# Minibinder against a CesD/SycD/LcrH family type III secretion system chaperone

Target sequence: MSQTTPRDLSGDIAEVVDFVADGGTLAQVLHIDAKEMEAVYAMAYGYYRQARWQEALKAFTFLVAHDQWEKRYLVGRAACLQMLKQYDAALKAYGLAYVLDATDVDVLLHMAECLIGQGKKEEALGLLESVGELAEGKPQFTGQALRAKAMAALLVS

Starting binder: MRRVRRAVRRLKRRLPELKEILEEIRKAVAEKLAESEDEEDREKYGFVASLLLDVPADMYDVIRRA

The two are predicted to dock like this:
């Protein structure tokens, strides 16, 4: 009689929901270990390198759903969406990645590319200007700043 | 390479269980969201719901076929 009852999960499910809501991951809840997550990442990256954007997107979506705090999963999903020209969804995913790491200037450049793809030139120019401001006095971002200037020049020409 | 295939096979065997548990979690989070009385709870449970709703039914196909 003192057995745990996996089939009666009502109380356990409520605790799981709260655990995830408080920042826990589904990978933790479902006991998907780091090796399994990394294996899916290897699959996703492999599909991406082959330009198999839909397969890569499905694998990165699995990764993001099971670990919402891993920036590289969000960036991978966003990149797939961008290549599929699903720019609104790509911008949302890049935006979440930027929240996780506000020093990731490359993410801002990707977001500007998405805005350009949408024909939103003024918004893209504003973001590219922000890249220049963030890079000021920081030699590690010189390449990104130069790319931002080049992209802005093309937009106004 | 062999460790990647072994890990994927372990996930593949678990897919029916994972889908069932995820559906139970989806139902519970929807219930929590509908019962939320303040903006903080609605945002918190809404975020969890968005994680689960962004998981398309066919995402498991990439694992199943591996």
């Amino acid at each position: 009689m003192s057995q745990t009852t996996p089939r009666d999960l009502s109380g356990d499910i409520a605790e799981v929901v709260d655990f995830v809501a408080d920042g826990g991951t589904l990978a933790q809840v479902l006991h998907i270990d780091a090796k399994e997550m990394e294996a899916v990442y290897a699959m996703a990256y492999g599909y991406y390198r082959q330009a198999r954007w839909q397969e890569a997107l499905k694998a990165f979506t699995f990764l993001v759903a099971h670990d919402q705090w891993e920036k590289r999963y969000l960036v991978g999903r966003a990149a797939c969406l961008q290549m599929l020209k699903q720019y609104d969804a790509a911008l949302k995913a890049y935006g979440l990645a930027y929240v996780l790491d506000a020093t990731d200037v490359d993410v801002l450049l990707h977001m500007a590319e998405c805005l350009i793809g949408q024909g939103k030139k003024e918004e893209a120019l504003g973001l590219l200007e922000s890249v220049g401001e963030l890079a000021e006095g920081k030699p590690q971002f010189t390449g990104q700043a130069l790319r931002a200037k080049a992209m802005a020049a093309l937009l106004v020409s | 390479m062999r460790r990647v295939r072994r890990a994927v096979r372990r996930l593949k065997r678990r897919l029916p269980e994972l889908k069932e548990i995820l559906e139970e979690i989806r139902k519970a989070v929807a219930e929590k969201l509908a019962e939320s009385e303040d903006e903080e709870d609605r945002e918190k449970y809404g975020f969890v719901a968005s994680l689960l709703l962004d998981v398309p039914a066919d995402m498991y196909d990439v694992i199943r076929r591996a």

All structures and binding effects described here were computed from predicted complexes rather than measured.

## V29H and Y60F

Binder V29, in helix 1, lay against target V17, and Y60, in helix 3, against target F62. The predicted consequence of V29H with Y60F was a loss in complex formation, so the starting binder was kept. Both new side chains retained those partners, and binder L18 also reached target I32. The contacts did not explain the loss, although histidine is a more polar neighbour for a valine.

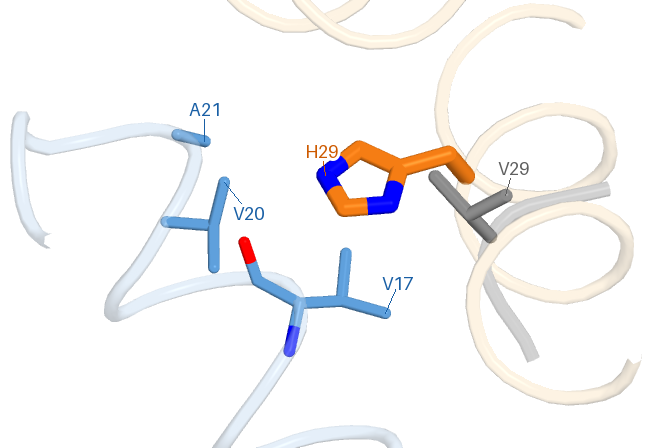
V29H beside target V17, V20 and A21, with the old side chain in gray, the new one in orange and target residues in blue. Only one of the repeated predictions is pictured each time, with dashes for its possible hydrogen bonds; the text counts only contacts that most of the models share.

## I63V and A66P

Binder I63, in helix 3, rested on target F62, while the terminal A66 only brushed target M43. With I63V and A66P, the model indicated compromised binding, and both were dropped. V63 left target F62 and merely grazed M43, and P66 had no lasting contact. Valine may be too short to cover the aromatic ring, though the proline could also have contributed.

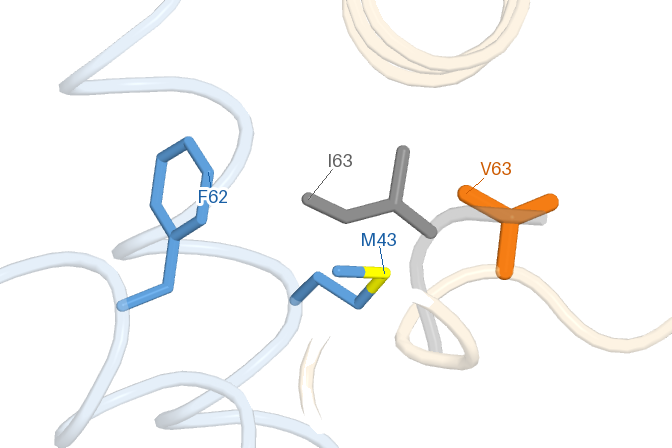
I63V with target M43 and F62.

## A7G and R10Y

Both helix 1 residues faced target E36: A7 sat against it and R10 formed a salt bridge with it. In the A7G/R10Y variant, predicted recognition was poorer than in the best design so far. G7 barely reached target A39, and Y10 only skimmed E36. Losing the charge pair is a plausible cause, as is placing flexible glycine within a helix. Neither mutation was kept.

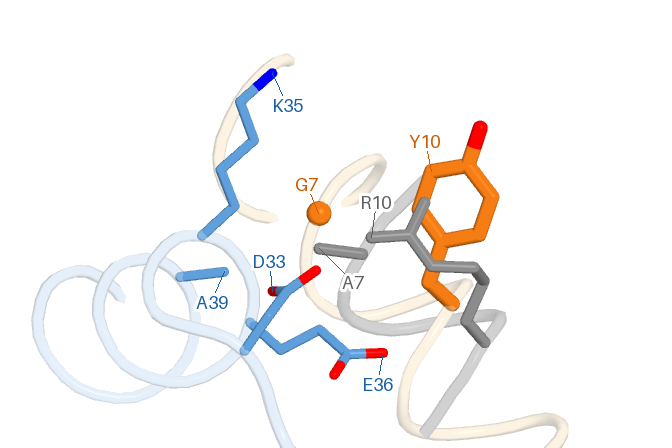
A7G and R10Y with target D33, K35, E36 and A39.

## K32E and L51Y

Binder K32, in helix 1, formed a salt bridge with target D18, and L51, in helix 2, touched target Q68. With K32E and L51Y, predicted affinity held about steady, and the starting binder stayed. E32 lost steady contact with the target, whereas Y51 kept Q68 and added a hydrogen bond to it. Binder Y60 also hydrogen-bonded to target H66. The new bonds may have offset the lost salt bridge.

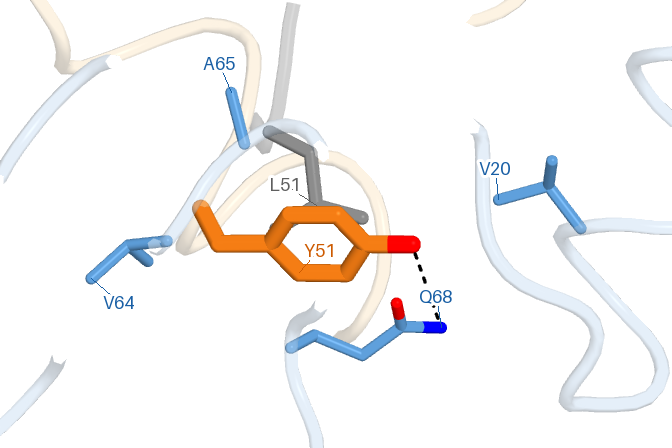
L51Y with target V20, V64, A65 and Q68.

## K44Y and D54T

Binder K44, in helix 2, lay across target A21 and paired with target D22; D54, in a loop, had no stable contact. For K44Y with D54T, the computed result was a large loss, and both were discarded. The variant could not be placed reliably on the target, so its contacts were unknown. Removing the lysine's charge is one possible cause, but the loop mutation might also have disturbed the binder.

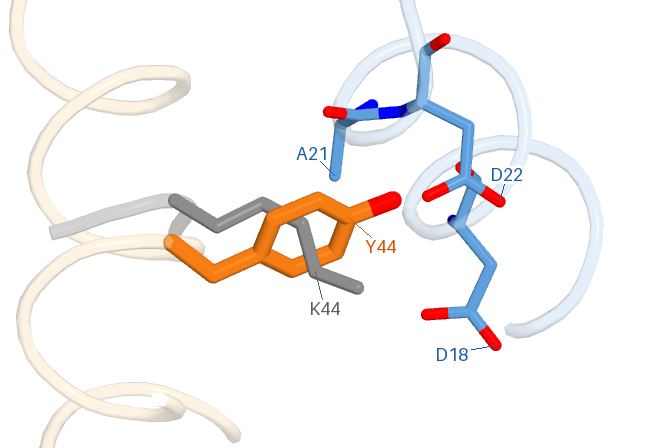
K44Y, with the variant laid onto the earlier design's pose, beside target D18, A21 and D22.

## V8I and M59V

Binder V8, in helix 1, just grazed target A39, and M59, in helix 3, lay on target T61 and F62. V8I with M59V was predicted to improve binding, and this became the best design so far. I8 settled against target A39 and V40, V59 kept the methionine's partners, and binder Y60 gained a hydrogen bond to target H66. The longer isoleucine probably filled a hydrophobic gap, although neither mutation was tested alone.

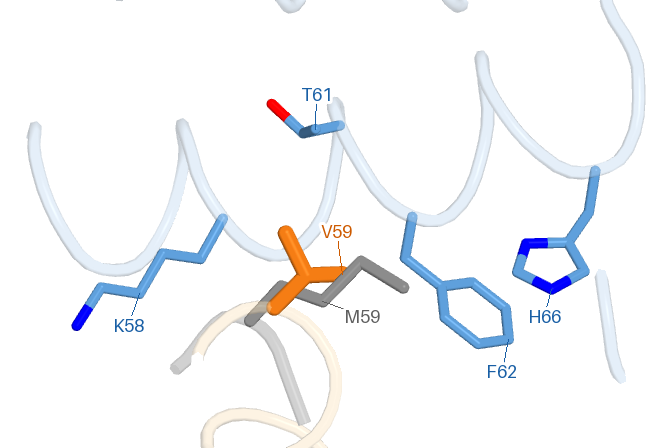
M59V with target K58, T61, F62 and H66.

## V48F and I63K

Binder V48, in helix 2, fitted against target V20 and A21, while I63 covered target F62. In the V48F/I63K variant, modelled recognition was far poorer than in the best design so far, and neither mutation was kept. F48 shifted to target V17 and V20, K63 made no steady contact, and binder V62 came away from target K58 and A59. The ring may have been too bulky for its site, and lysine is a poor substitute for isoleucine on a hydrophobic surface.

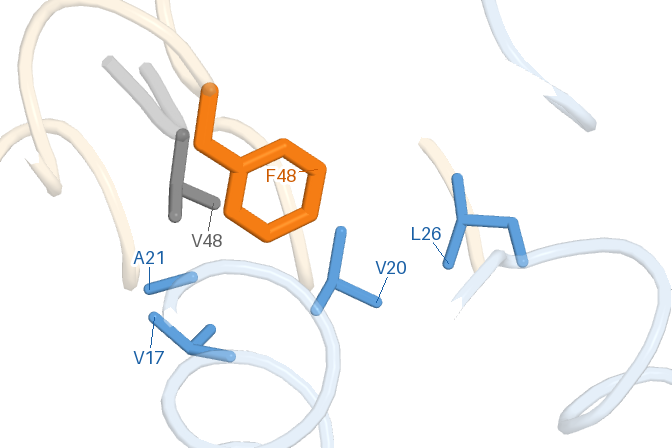
V48F with target V17, V20, A21 and L26.

## A28E and V62P

Binder A28, in helix 1, only brushed target I13 and V17. V62, in helix 3, touched target Y47, E55, K58 and A59. With A28E and V62P, predicted affinity rose, and both were carried forward. E28 lay along target I13, A14 and V17, probably using its methylene groups as a nonpolar surface. P62 traded target E55 for M43, and binder D61 gained a salt bridge to target K58, although Y60 left target H66. Either mutation could have driven the gain.

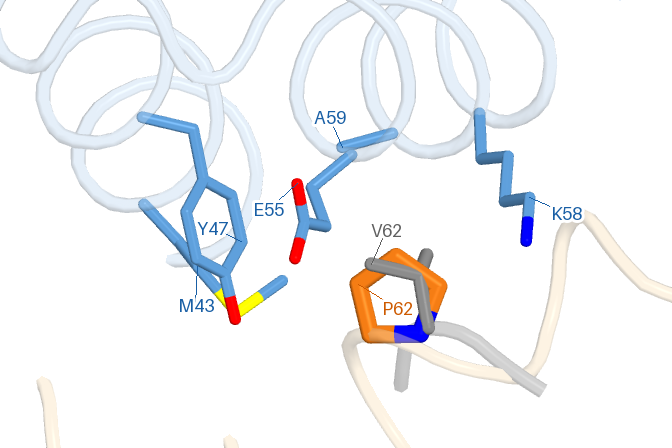
V62P with target M43, Y47, E55, K58 and A59.

## L18M and P62Y

Binder L18, in helix 1, touched target L30, and P62 sat among target M43, Y47, K58 and A59. L18M with P62Y made no clear difference to predicted complex formation, and was not adopted. M18 added target I32, while Y62 gave up M43 and A59 and picked up E55. Binder D61 lost its salt bridge, and Y60 regained its hydrogen bond to target H66. Gains and losses may have cancelled.

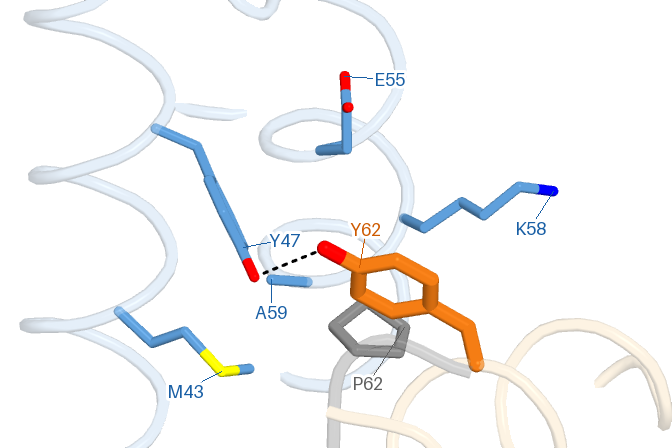
P62Y with target M43, Y47, E55, K58 and A59.

## V4D and D58S

Binder V4, early in helix 1, touched target A39, and D58, in helix 3, formed a salt bridge with target K58. Binding was computed to improve with V4D and D58S, giving a new best design so far. D4 still touched A39, and S58 stayed against the lysine without the salt bridge. The contacts did not account for the gain. Aspartate near a helix's N-terminus can stabilize it, which may have helped.

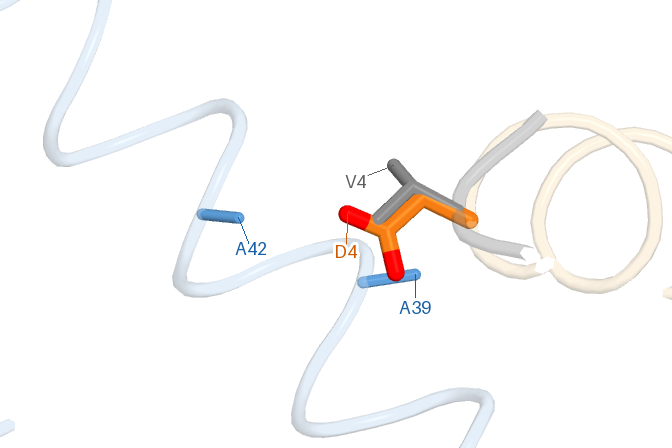
V4D with target A39 and A42.

## I8Y and P62V

Binder I8 rested on target A39 and V40, and P62 on target M43, K58 and A59. The I8Y/P62V variant was predicted to recognize the target less well than the best design so far, so I8 and P62 stayed. Y8 only skimmed target A39 and M43. V62 met target Y47, E55 and K58, and binder D61 again lost its salt bridge. Since that bridge also vanished with Y62 without a net loss, a poorly fitting ring at position 8 may have mattered more.

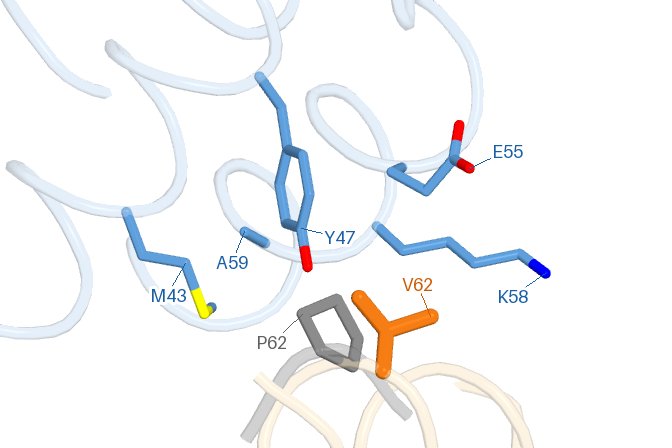
P62V with target M43, Y47, E55, K58 and A59.

## L22F and L51V

Binder L22, in helix 1, hardly reached target L26, while L51 touched target V64, A65 and Q68. Predicted affinity stayed about level with L22F and L51V, and neither was adopted. F22 lay against target L26 and A65, whereas V51 retained only Q68. The larger ring may have made up for the surface that the smaller valine gave up.

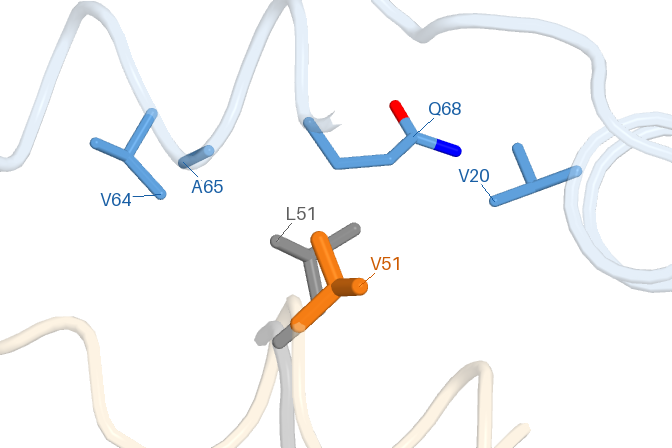
L51V with target V20, V64, A65 and Q68.

## A7L and K32D

Binder A7 touched target E36, and K32 now lay along target A14 and V17. The modelled effect of A7L with K32D was a loss, and both were dropped. L7 spread over target K35, E36 and A39, but D32 had no stable contact, and binder Y45 lost its hydrogen bond to target D18. Aspartate may have been repelled by D18. However, K32E had been tolerated alongside L51Y, so charge alone may not explain the result.

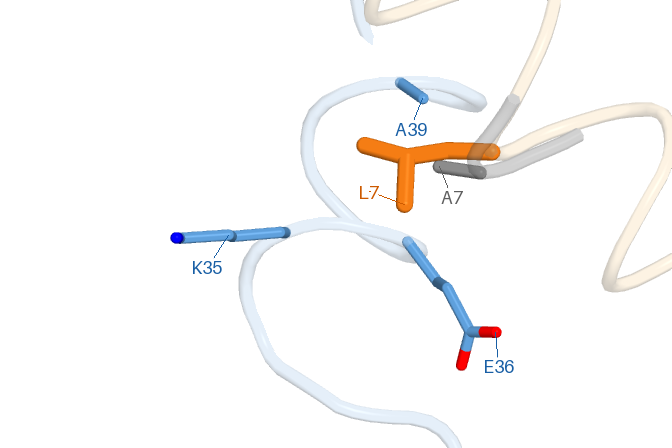
A7L with target K35, E36 and A39.

## L18W and K44I

Binder L18 touched target L30, and K44 touched target A21 while pairing with D22. With L18W and K44I, the model pointed to severely compromised binding, and the pair was rejected. W18 reached target L30, I32 and F62, but I44 kept only A21, and binder Y45, F47 and L51 each lost contact area. Both designs that replaced K44 fared much worse, suggesting that its salt bridge anchors helix 2, though tryptophan's bulk may have contributed here.

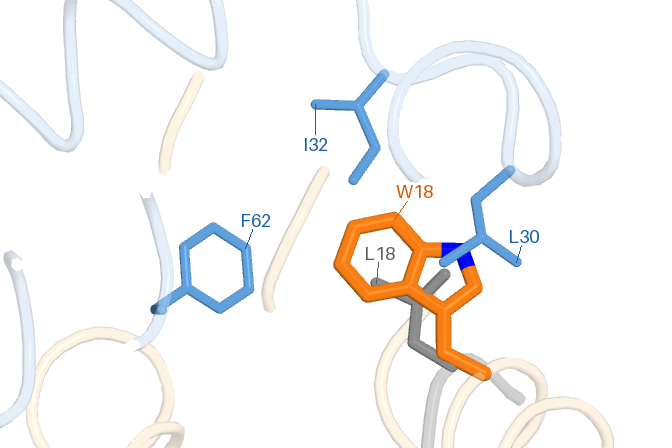
L18W with target L30, I32 and F62.

## E28Q and L51I

Binder E28 lay along target I13, A14 and V17, and L51 against target V64, A65 and Q68. In the E28Q/L51I variant, computed recognition fell below that of the best design so far, which was retained. Q28 kept only I13, I51 just grazed A65, and binder F47 left target Q68. Thinner packing at both sites probably mattered, although L51V had also shed contacts without a net loss when paired with L22F.

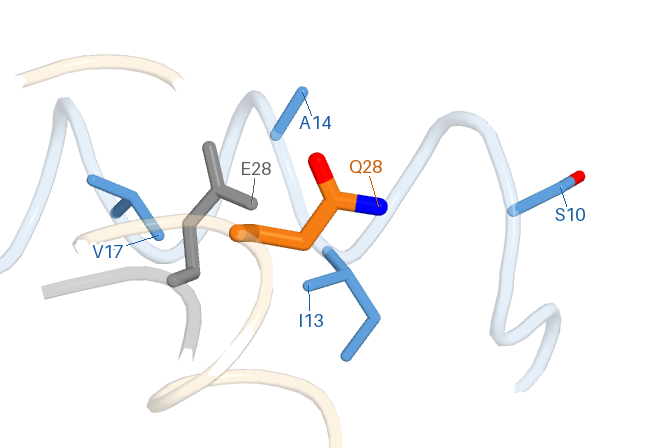
E28Q with target S10, I13, A14 and V17.

## R14F and E24Y

In helix 1, binder R14 hydrogen-bonded to the backbone of target L30 and H31, and E24 touched target I13. With R14F and E24Y, predicted affinity fell sharply, and neither was kept. F14 had no lasting contact, Y24 merely brushed target L9, and binder E28 slipped off target A14 and V17. Phenylalanine's ring cannot replace arginine's hydrogen bonds, so helix 1 may have lost an anchor, though E24Y could share responsibility.

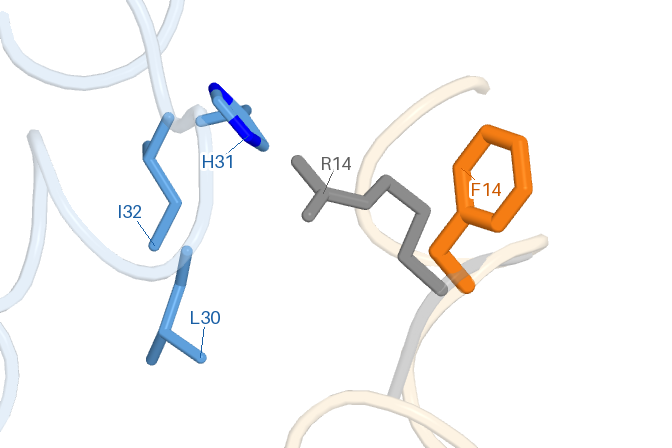
R14F with target L30, H31 and I32.

## Y45M and Y60R

Binder Y45, in helix 2, covered target V17 and A21 and hydrogen-bonded to D18, while Y60 rested on target F62. The predicted outcome of Y45M with Y60R was a large loss, and both were discarded. M45 kept only V17, R60 made no steady contact, and binder L51 left target V64 and A65. Losing both rings, along with the hydroxyl that had bonded to D18, probably loosened helices 2 and 3.

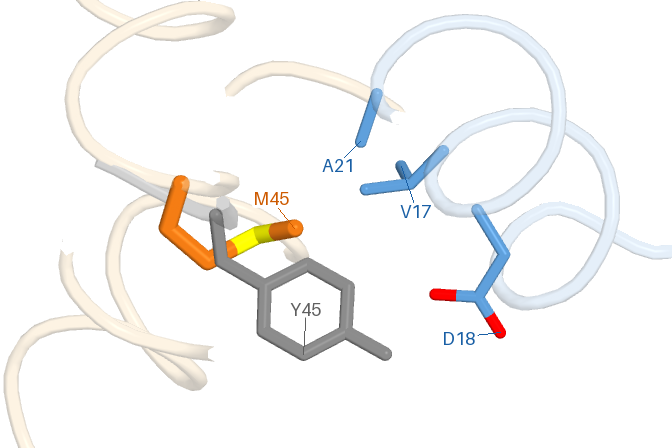
Y45M with target V17, D18 and A21.

## Final design

The best design overall carried V4D, V8I, A28E, D58S, M59V and V62P. It was predicted to bind far better than the starting binder, with a confidently modelled interface.

Final binder: MRRDRRAIRRLKRRLPELKEILEEIRKEVAEKLAESEDEEDREKYGFVASLLLDVPASVYDPIRRA

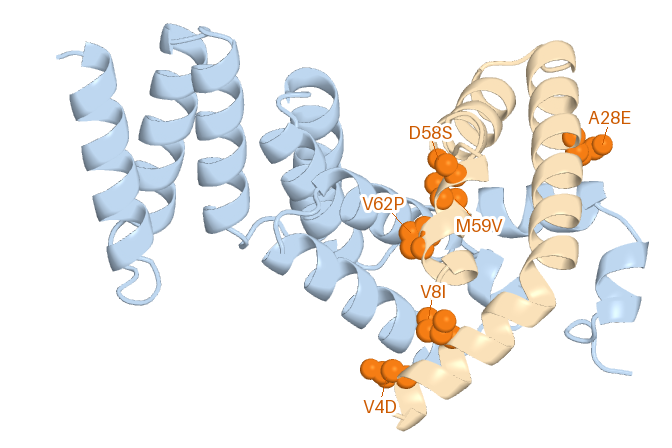
The final complex, with the target in pale blue, the binder in pale orange and side chains that differ from the start as orange spheres.

## What this target wants from a binder

Mutations came in pairs, so preferences at single positions are inferences. The predictions favor a mostly aliphatic core: binder I8 on target A39 and V40, L18 and I21 on L30, I25 and V29 on the I13–V17 stretch, and V48 on V20 and A21. Around target F62, they favor binder V59, Y60 and I63. They also favor glutamate at binder 28 and proline at 62, introduced together, and likewise aspartate at 4 with serine at 58.

The favored polar anchors are binder R14 to the backbone of target L30 and H31, K44 to target D22, Y45 to target D18 and R10 to target E36. Binder positions 51 and 62 accepted some variety, and the salt bridge from position 58 appeared dispensable.

The predictions argue against removing those anchors, placing positive charges at binder 60 or 63, shortening I63, or putting large rings at 8 or 48. Extra contacts alone were no guide: designs with L7 or W18 reached more of the target yet were predicted to bind less well.